Scientist: This site mixes hydrophobic side chains and strand backbone with charged helices and polar loops. How can a nanobody cover it while satisfying the polar groups it buries?

The target is a DUF3783 domain-containing protein from Oscillospiraceae: MFMSRKLLLFGFEELPTILAAAAAAGPFGAEVVPVARQDYNKPLAVLAGLDDDPGTVLPFNGGPLGGRMVVLCGLEDQVDRLLPALSQAGIGRDCLKAVLTPHNRTWTAVKLYQELLREHQAMNGR

The starting nanobody is: QVQLVESGGGLAQAGGSLRLSCAASGRTISNYAMAWFRQPPGKEREFVAAGSPGGGSTYYADSVKGRFTISRDNAKNTVYLQMNSLKPEDTAVYYCAALLFYPGTSAEEYQYWGQGTQVTVSS

Computed backbone of the complex, before any changes:
């Protein structure tokens, strides 16, 4: 399956922040995909458009993640240039980051966020 | 396009020490979590140690905790595994692995792998 370049946005609730992400991602040929909270329990691959949505997952009705997260799809070879661009767009260290992988493609945003949060807190909790 | 090459393996006596190196090329490892896995003879590959991209957080399998130390030198684009108090059960092929942004303990999470280096610990 060919993977188009996408940047999935979680916890981005303000239009200016979404537009800033889009401006940063545009030069890399990447589509910005803002993910609504009701979709936080869908598999990442579905959110990335790599798998069909079977329609069997109930809408997520939990609270917000607690922060922002971005998931890079098909952008692994651009990270050295993309990360500075994201940082200049206001998407820095406070925003958790991951890549879509064969291992995590069936995970939900909630599961991924919690895994990243544990690693981030371990780095900063000393 | 990250290439990883392990070195420093060999024969050690029980109670001895070895230091493994993993040289990365093609891309800097500054944004990568780096990990060591090992495959004992006739067994599945198992997690040994991982470090976060900044080097601030380290994680160890229970069987090596207190004896092994993962470290990195981003200027040399190299990751190390210091293995002290070696035991015969540490005998394995040791693999270096890389994953963008955050470490994991499952081998399936890792994007890039080295070819491995043999460590043999005799009693």
């Amino acid at each position: 399956m060919f993977m188009s370049r996408k940047l999935l946005l979680f916890g981005f609730e303000e239009l200016p922040t979404i537009l800033a992400a889009a401006a940063a991602a545009g030069p890399f040929g990447a589509e910005v995909v803002p993910v609504a909270r009701q979709d936080y329990n869908k598999p990442l691959a579905v959110l990335a458009g790599l798998d069909d949505d079977p329609g069997t997952v109930l809408p997520f009705n939990g609270g917000p993640l607690g922060g922002r997260m971005v998931v890079l799809c098909g952008l692994e070879d651009q990270v050295d240039r993309l990360l500075p661009a994201l940082s200049q767009a206001g998407i820095g260290r406070d925003c958790l980051k991951a890549v879509l992988t064969p291992h995590n493609r069936t995970w939900t945003a909630v599961k991924l966020y919690q895994e990243l949060l544990r690693e981030h807190q371990a780095m900063n909790g000393r | 396009q990250v290439q990883l090459v392990e070195s420093g393996g060999g024969l050690a006596q029980a109670g001895g020490s070895l230091r493994l190196s993993c040289a990365a090329s093609g891309r800097t490892i500054s944004n990568y979590a780096m990990a060591w896995f090992r495959q004992p003879p006739g067994k599945e590959r198992e997690f040994v140690a991982a470090g976060s991209p900044g080097g601030g957080s380290t994680y160890y399998a229970d069987s090596v905790k207190g004896r092994f130390t993962i470290s990195r030198d981003n200027a040399k684009n190299t990751v190390y595994l210091q293995m002290n108090s070696l035991k015969p059960e540490d005998t394995a092929v040791y693999y270096c692995a890389a994953l963008l942004f955050y470490p994991g303990t499952s081998a399936e999470e890792y994007q890039y792998w080295g070819q491995g280096t043999q460590v043999t610990v005799s009693s």

Colleague: We can compare each trial with the reference, the best design so far. All structures and binding effects here are computed, and would need checking by experiment. Numbering runs sequentially along each chain, without an antibody scheme.

Scientist: What do P103I, E108D and E109D do in the binder's CDR3 loop?

Colleague: The modelled interaction gets stronger, and this becomes the reference. Binder I103 still touches target E119 and adds a backbone hydrogen bond, plausibly because isoleucine has the NH that proline lacks. The shorter acids sit against a target loop: D108 meets P102 and H103, and D109 gains a hydrogen bond to T101. No single change can take the credit.

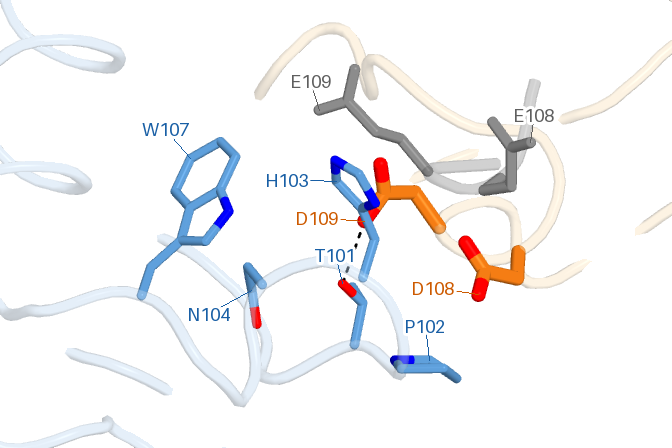
Binder E109D and E108D, with old side chains gray and new ones orange, beside target T101, P102 and H103 in blue. Only one of the repeated predictions is pictured each time, with dashes for its possible hydrogen bonds; the description keeps to bonds found in a majority of the models.

Scientist: And L100T, F101L and D109M, also in CDR3?

Colleague: That is a poorer predicted binder. Threonine keeps target V99 but loses E76 and V79, leucine misses target L72 and V99, and methionine gives up the hydrogen bond to target T101. Binder N31 gains contacts with target V79 and D80, apparently without compensating.

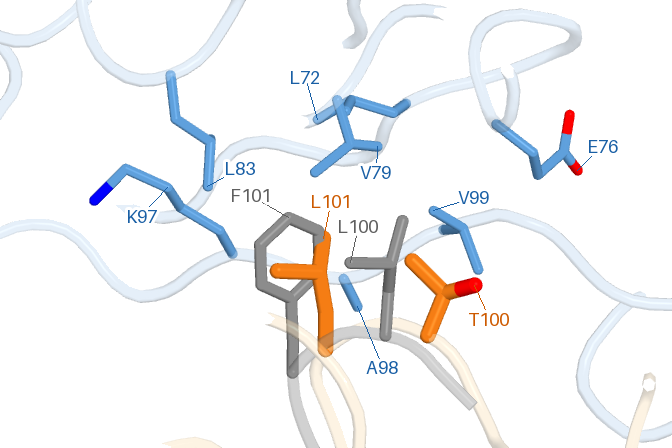
Binder F101L and L100T near target L72, V79, L83 and V99.

Scientist: What about G54V in CDR2, with D108N and D109E?

Colleague: It scores below the reference. Valine finds no lasting contact, N108 loses target P102, and E109 loses the hydrogen bond to target T101. Glutamate keeps the charge, so length may matter at binder position 109.

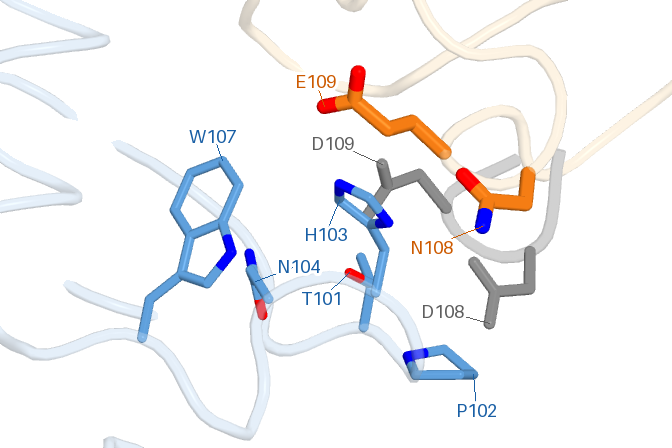
Binder D109E and D108N beside target T101, P102 and H103.

Scientist: How does F101G fare alone?

Colleague: The modelled interaction gets far weaker, and the binder cannot be placed reliably. Its phenylalanine lies against target L72, L83, K97, A98 and V99. Glycine presumably leaves that largely hydrophobic patch uncovered and loosens the loop.

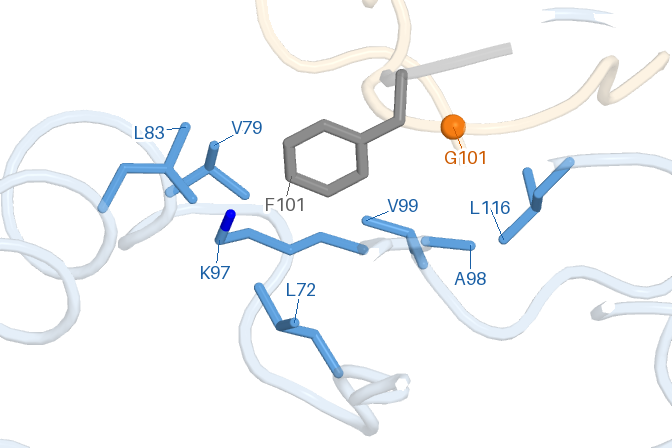
Binder F101G among target L72, L83, K97, A98 and V99.

Scientist: And F101L paired with D109L?

Colleague: That trial scores far below the reference. Binder L101 loses target V99, and L109 cannot hydrogen-bond to target T101. The binder also shifts, and its CDR1 residue R27 loses a salt bridge to target D80.

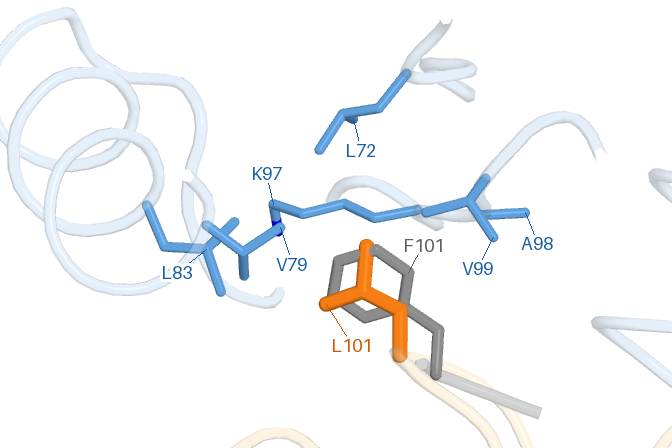
Binder F101L near target L72, L83 and V99.

Scientist: What follows from S52L in CDR2 and L99Y in CDR3?

Colleague: The pair is computed to be strongly unfavorable. Binder S52 only grazes target E119 and M123, as L99 does target V99 and T101. Larger side chains might crowd these spots, but there is no dependable structure to show it.

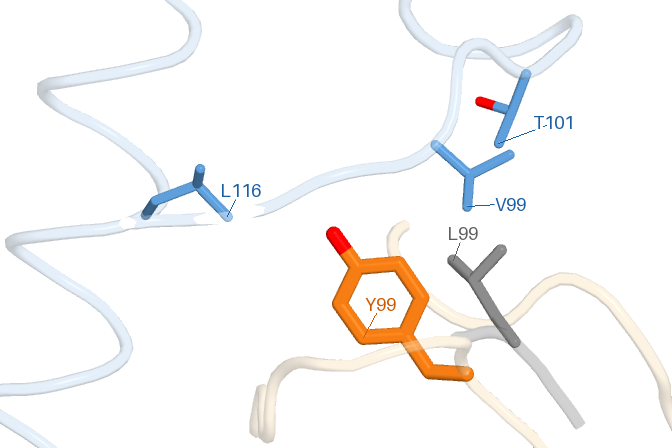
Binder L99Y beside target V99, T101 and L116.

Scientist: Suppose the changes are R27Y, F101I and Y102W?

Colleague: We get a much poorer predicted binder, whose placement is uncertain. Tyrosine cannot reproduce the salt bridge to target D80, isoleucine removes the ring from the hydrophobic patch, and tryptophan replaces a tyrosine that hydrogen-bonds to target N104. Any of these could contribute.

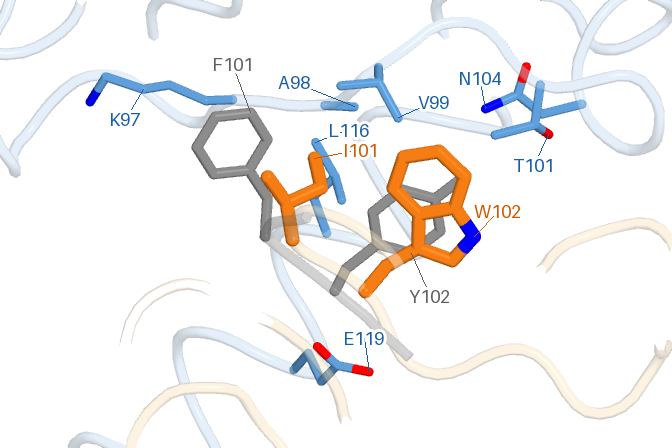
Binder Y102W and F101I, laid onto the earlier design's pose, near target A98, V99, N104 and L116.

Scientist: What does T105K do in CDR3?

Colleague: It is computed to be favorable and joins the reference. Threonine's hydrogen bond to target H103 gives way to lysine lying along target H103, W107 and E115, with a salt bridge to E115. Reach and charge seem to outweigh both the lost bond and the nearby positive charge of target R118.

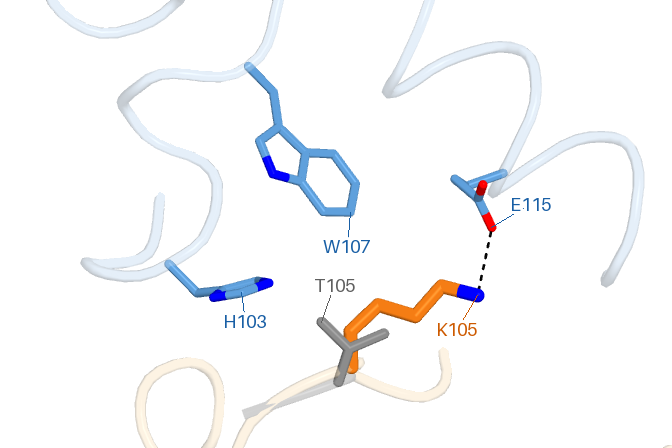
Binder T105K beside target H103, W107 and E115.

Scientist: How about G54S with Y102H?

Colleague: This is a better predicted binder, and both changes carry forward. Serine rests on target M123, which glycine hardly reaches. Histidine keeps tyrosine's contacts with target A98 and L116, but hydrogen-bonds to the backbone of target V99 instead of to N104. Binder L99 also settles against target V99 and T101. The trial cannot separate the two changes.

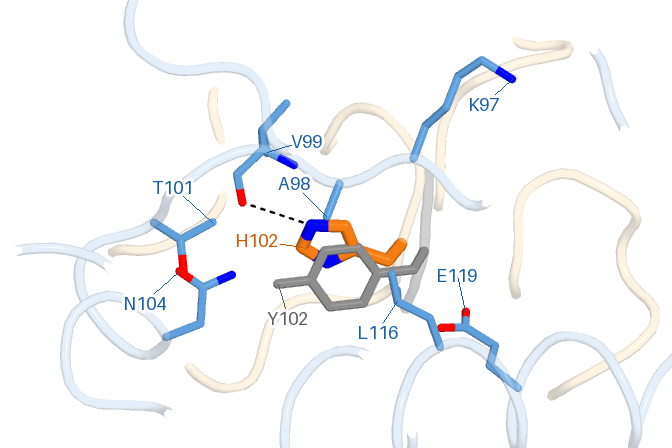
Binder Y102H near target A98, V99, N104 and L116.

Scientist: And P53V in CDR2?

Colleague: It scores about level, so the reference stays. Proline only brushes target E119 and valine makes no consistent contact, so little seems to be at stake.

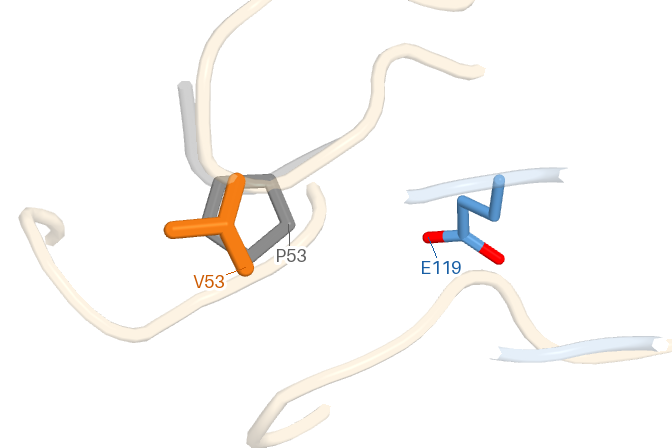
Binder P53V near target E119.

Scientist: What happens with H102L?

Colleague: The modelled interaction gets much weaker. Leucine touches target L116 and E119 but loses A98 and the bond to the V99 backbone. Binder S52, S57 and I103 also lose interactions with target E119. A ring that can hydrogen-bond may hold this region in place.

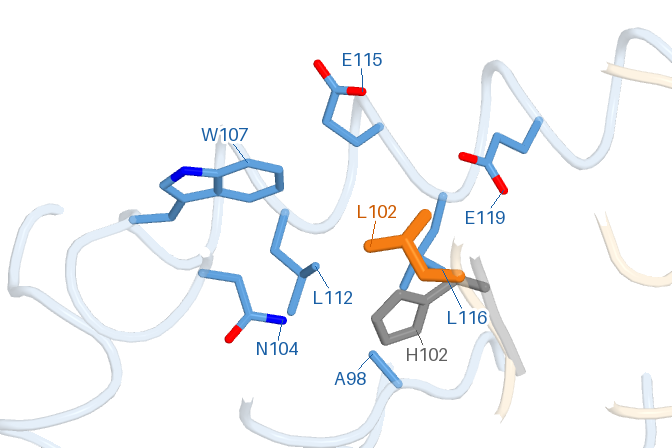
Binder H102L among target A98, L116 and E119.

Scientist: What of Y32G in CDR1, with S52T and Y59F in CDR2?

Colleague: Together they score far below the reference, and no trustworthy arrangement emerges. In the reference, binder S52 meets target E119, while Y32 skims target E76 and V79, and Y59 skims target R118. Such modest contacts do not explain so large a drop.

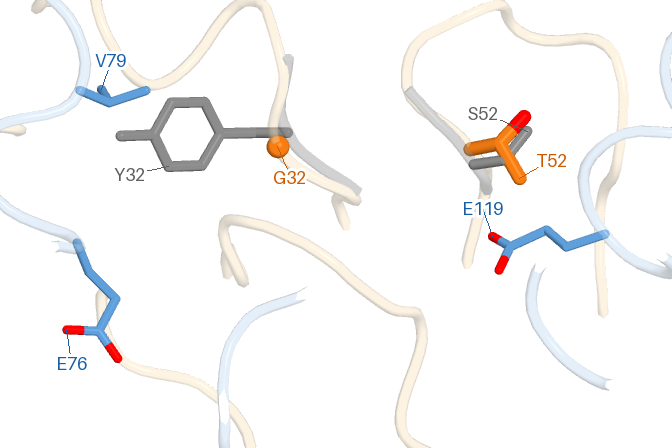
Binder S52T and Y32G, laid onto the earlier design's pose, near target E76, V79 and E119.

Scientist: And Y32K, S57H and S106D, one in each binding loop?

Colleague: The combination is computed to be unfavorable. Lysine finds no stable partner. Histidine touches target E119 and A122 but gives up serine's hydrogen bond to the E119 backbone. Aspartate gains a hydrogen bond to target H103, which apparently does not make up for the losses.

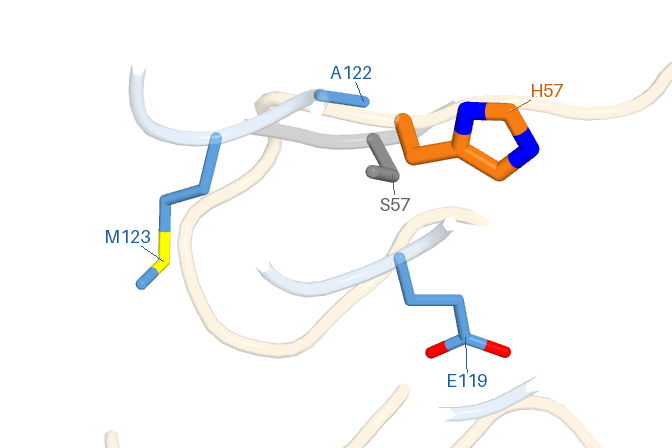
Binder S57H beside target E119, A122 and M123.

Scientist: How do R27V and H102I compare?

Colleague: They make a far poorer predicted binder. Valine loses arginine's salt bridge to target D80, its contact with V79 and its bond to the D77 backbone. Isoleucine still meets target A98 and L116, but its side chain cannot hydrogen-bond to V99. Lost polar interactions at either position could be responsible.

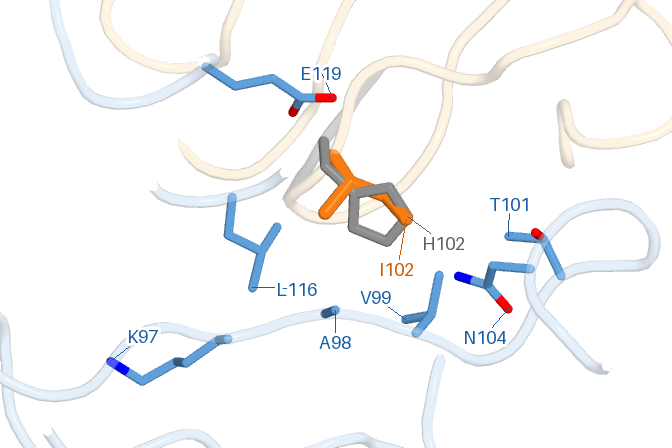
Binder H102I near target A98, V99 and L116.

Scientist: What about G55D and G56S in CDR2, with D109N?

Colleague: The modelled interaction gets far weaker. Asparagine hydrogen-bonds to target H103 but loses T101, and the binder moves, separating its R27 from target D77 and D80. Neither glycine replacement makes a lasting contact. The glycines may permit a loop shape that other residues resist, though this trial does not isolate that.

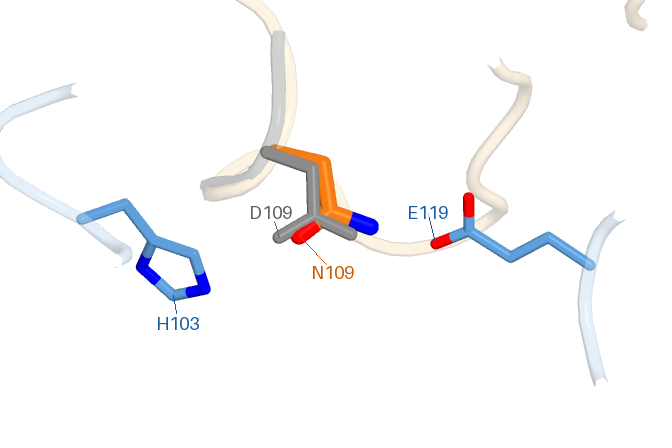
Binder D109N near target H103 and E119, with the old binder laid onto the new pose.

Scientist: And I103T in CDR3?

Colleague: The predicted binding is essentially unchanged, so isoleucine stays. Threonine keeps the backbone bond to target E119 and adds one from its side chain, while binder L100 loses target E76. A new hydrogen bond may only repay the cost of displacing water.

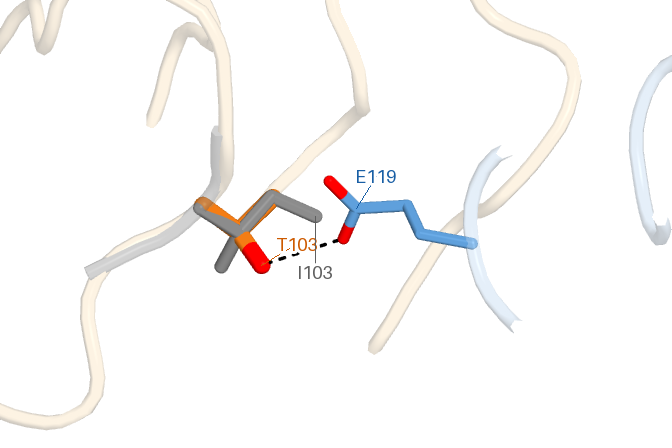
Binder I103T beside target E119.

Scientist: Which design is best overall?

Colleague: The one carrying G54S, Y102H, P103I, T105K, E108D and E109D, a far better predicted binder than the start, with a confidently modelled interface: QVQLVESGGGLAQAGGSLRLSCAASGRTISNYAMAWFRQPPGKEREFVAAGSPSGGSTYYADSVKGRFTISRDNAKNTVYLQMNSLKPEDTAVYYCAALLFHIGKSADDYQYWGQGTQVTVSS

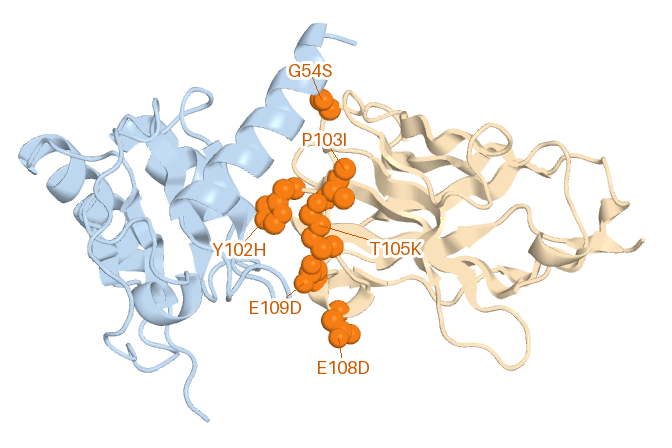
The final complex, with the target pale blue, the binder pale orange and side chains that differ from the start as orange spheres.

Scientist: So what does this target want from a binder?

Colleague: The predictions favor an interface carried by CDR3: phenylalanine at 101 on the target's hydrophobic patch, a hydrogen-bonding ring such as histidine at 102, and lysine at 105 reaching target E115. At binder position 103, isoleucine and threonine both serve, each bonding through its backbone to target E119. With evidence only from combined changes, they also favor aspartates at binder 108 and 109 against the target's T101 to H103 loop, arginine at 27 facing target D80, and small CDR2 residues near target E119 and M123. They argue against removing the ring at 101 or making 102 aliphatic and, less certainly, against replacing binder D109 or R27, or adding bulk at 52 and 57.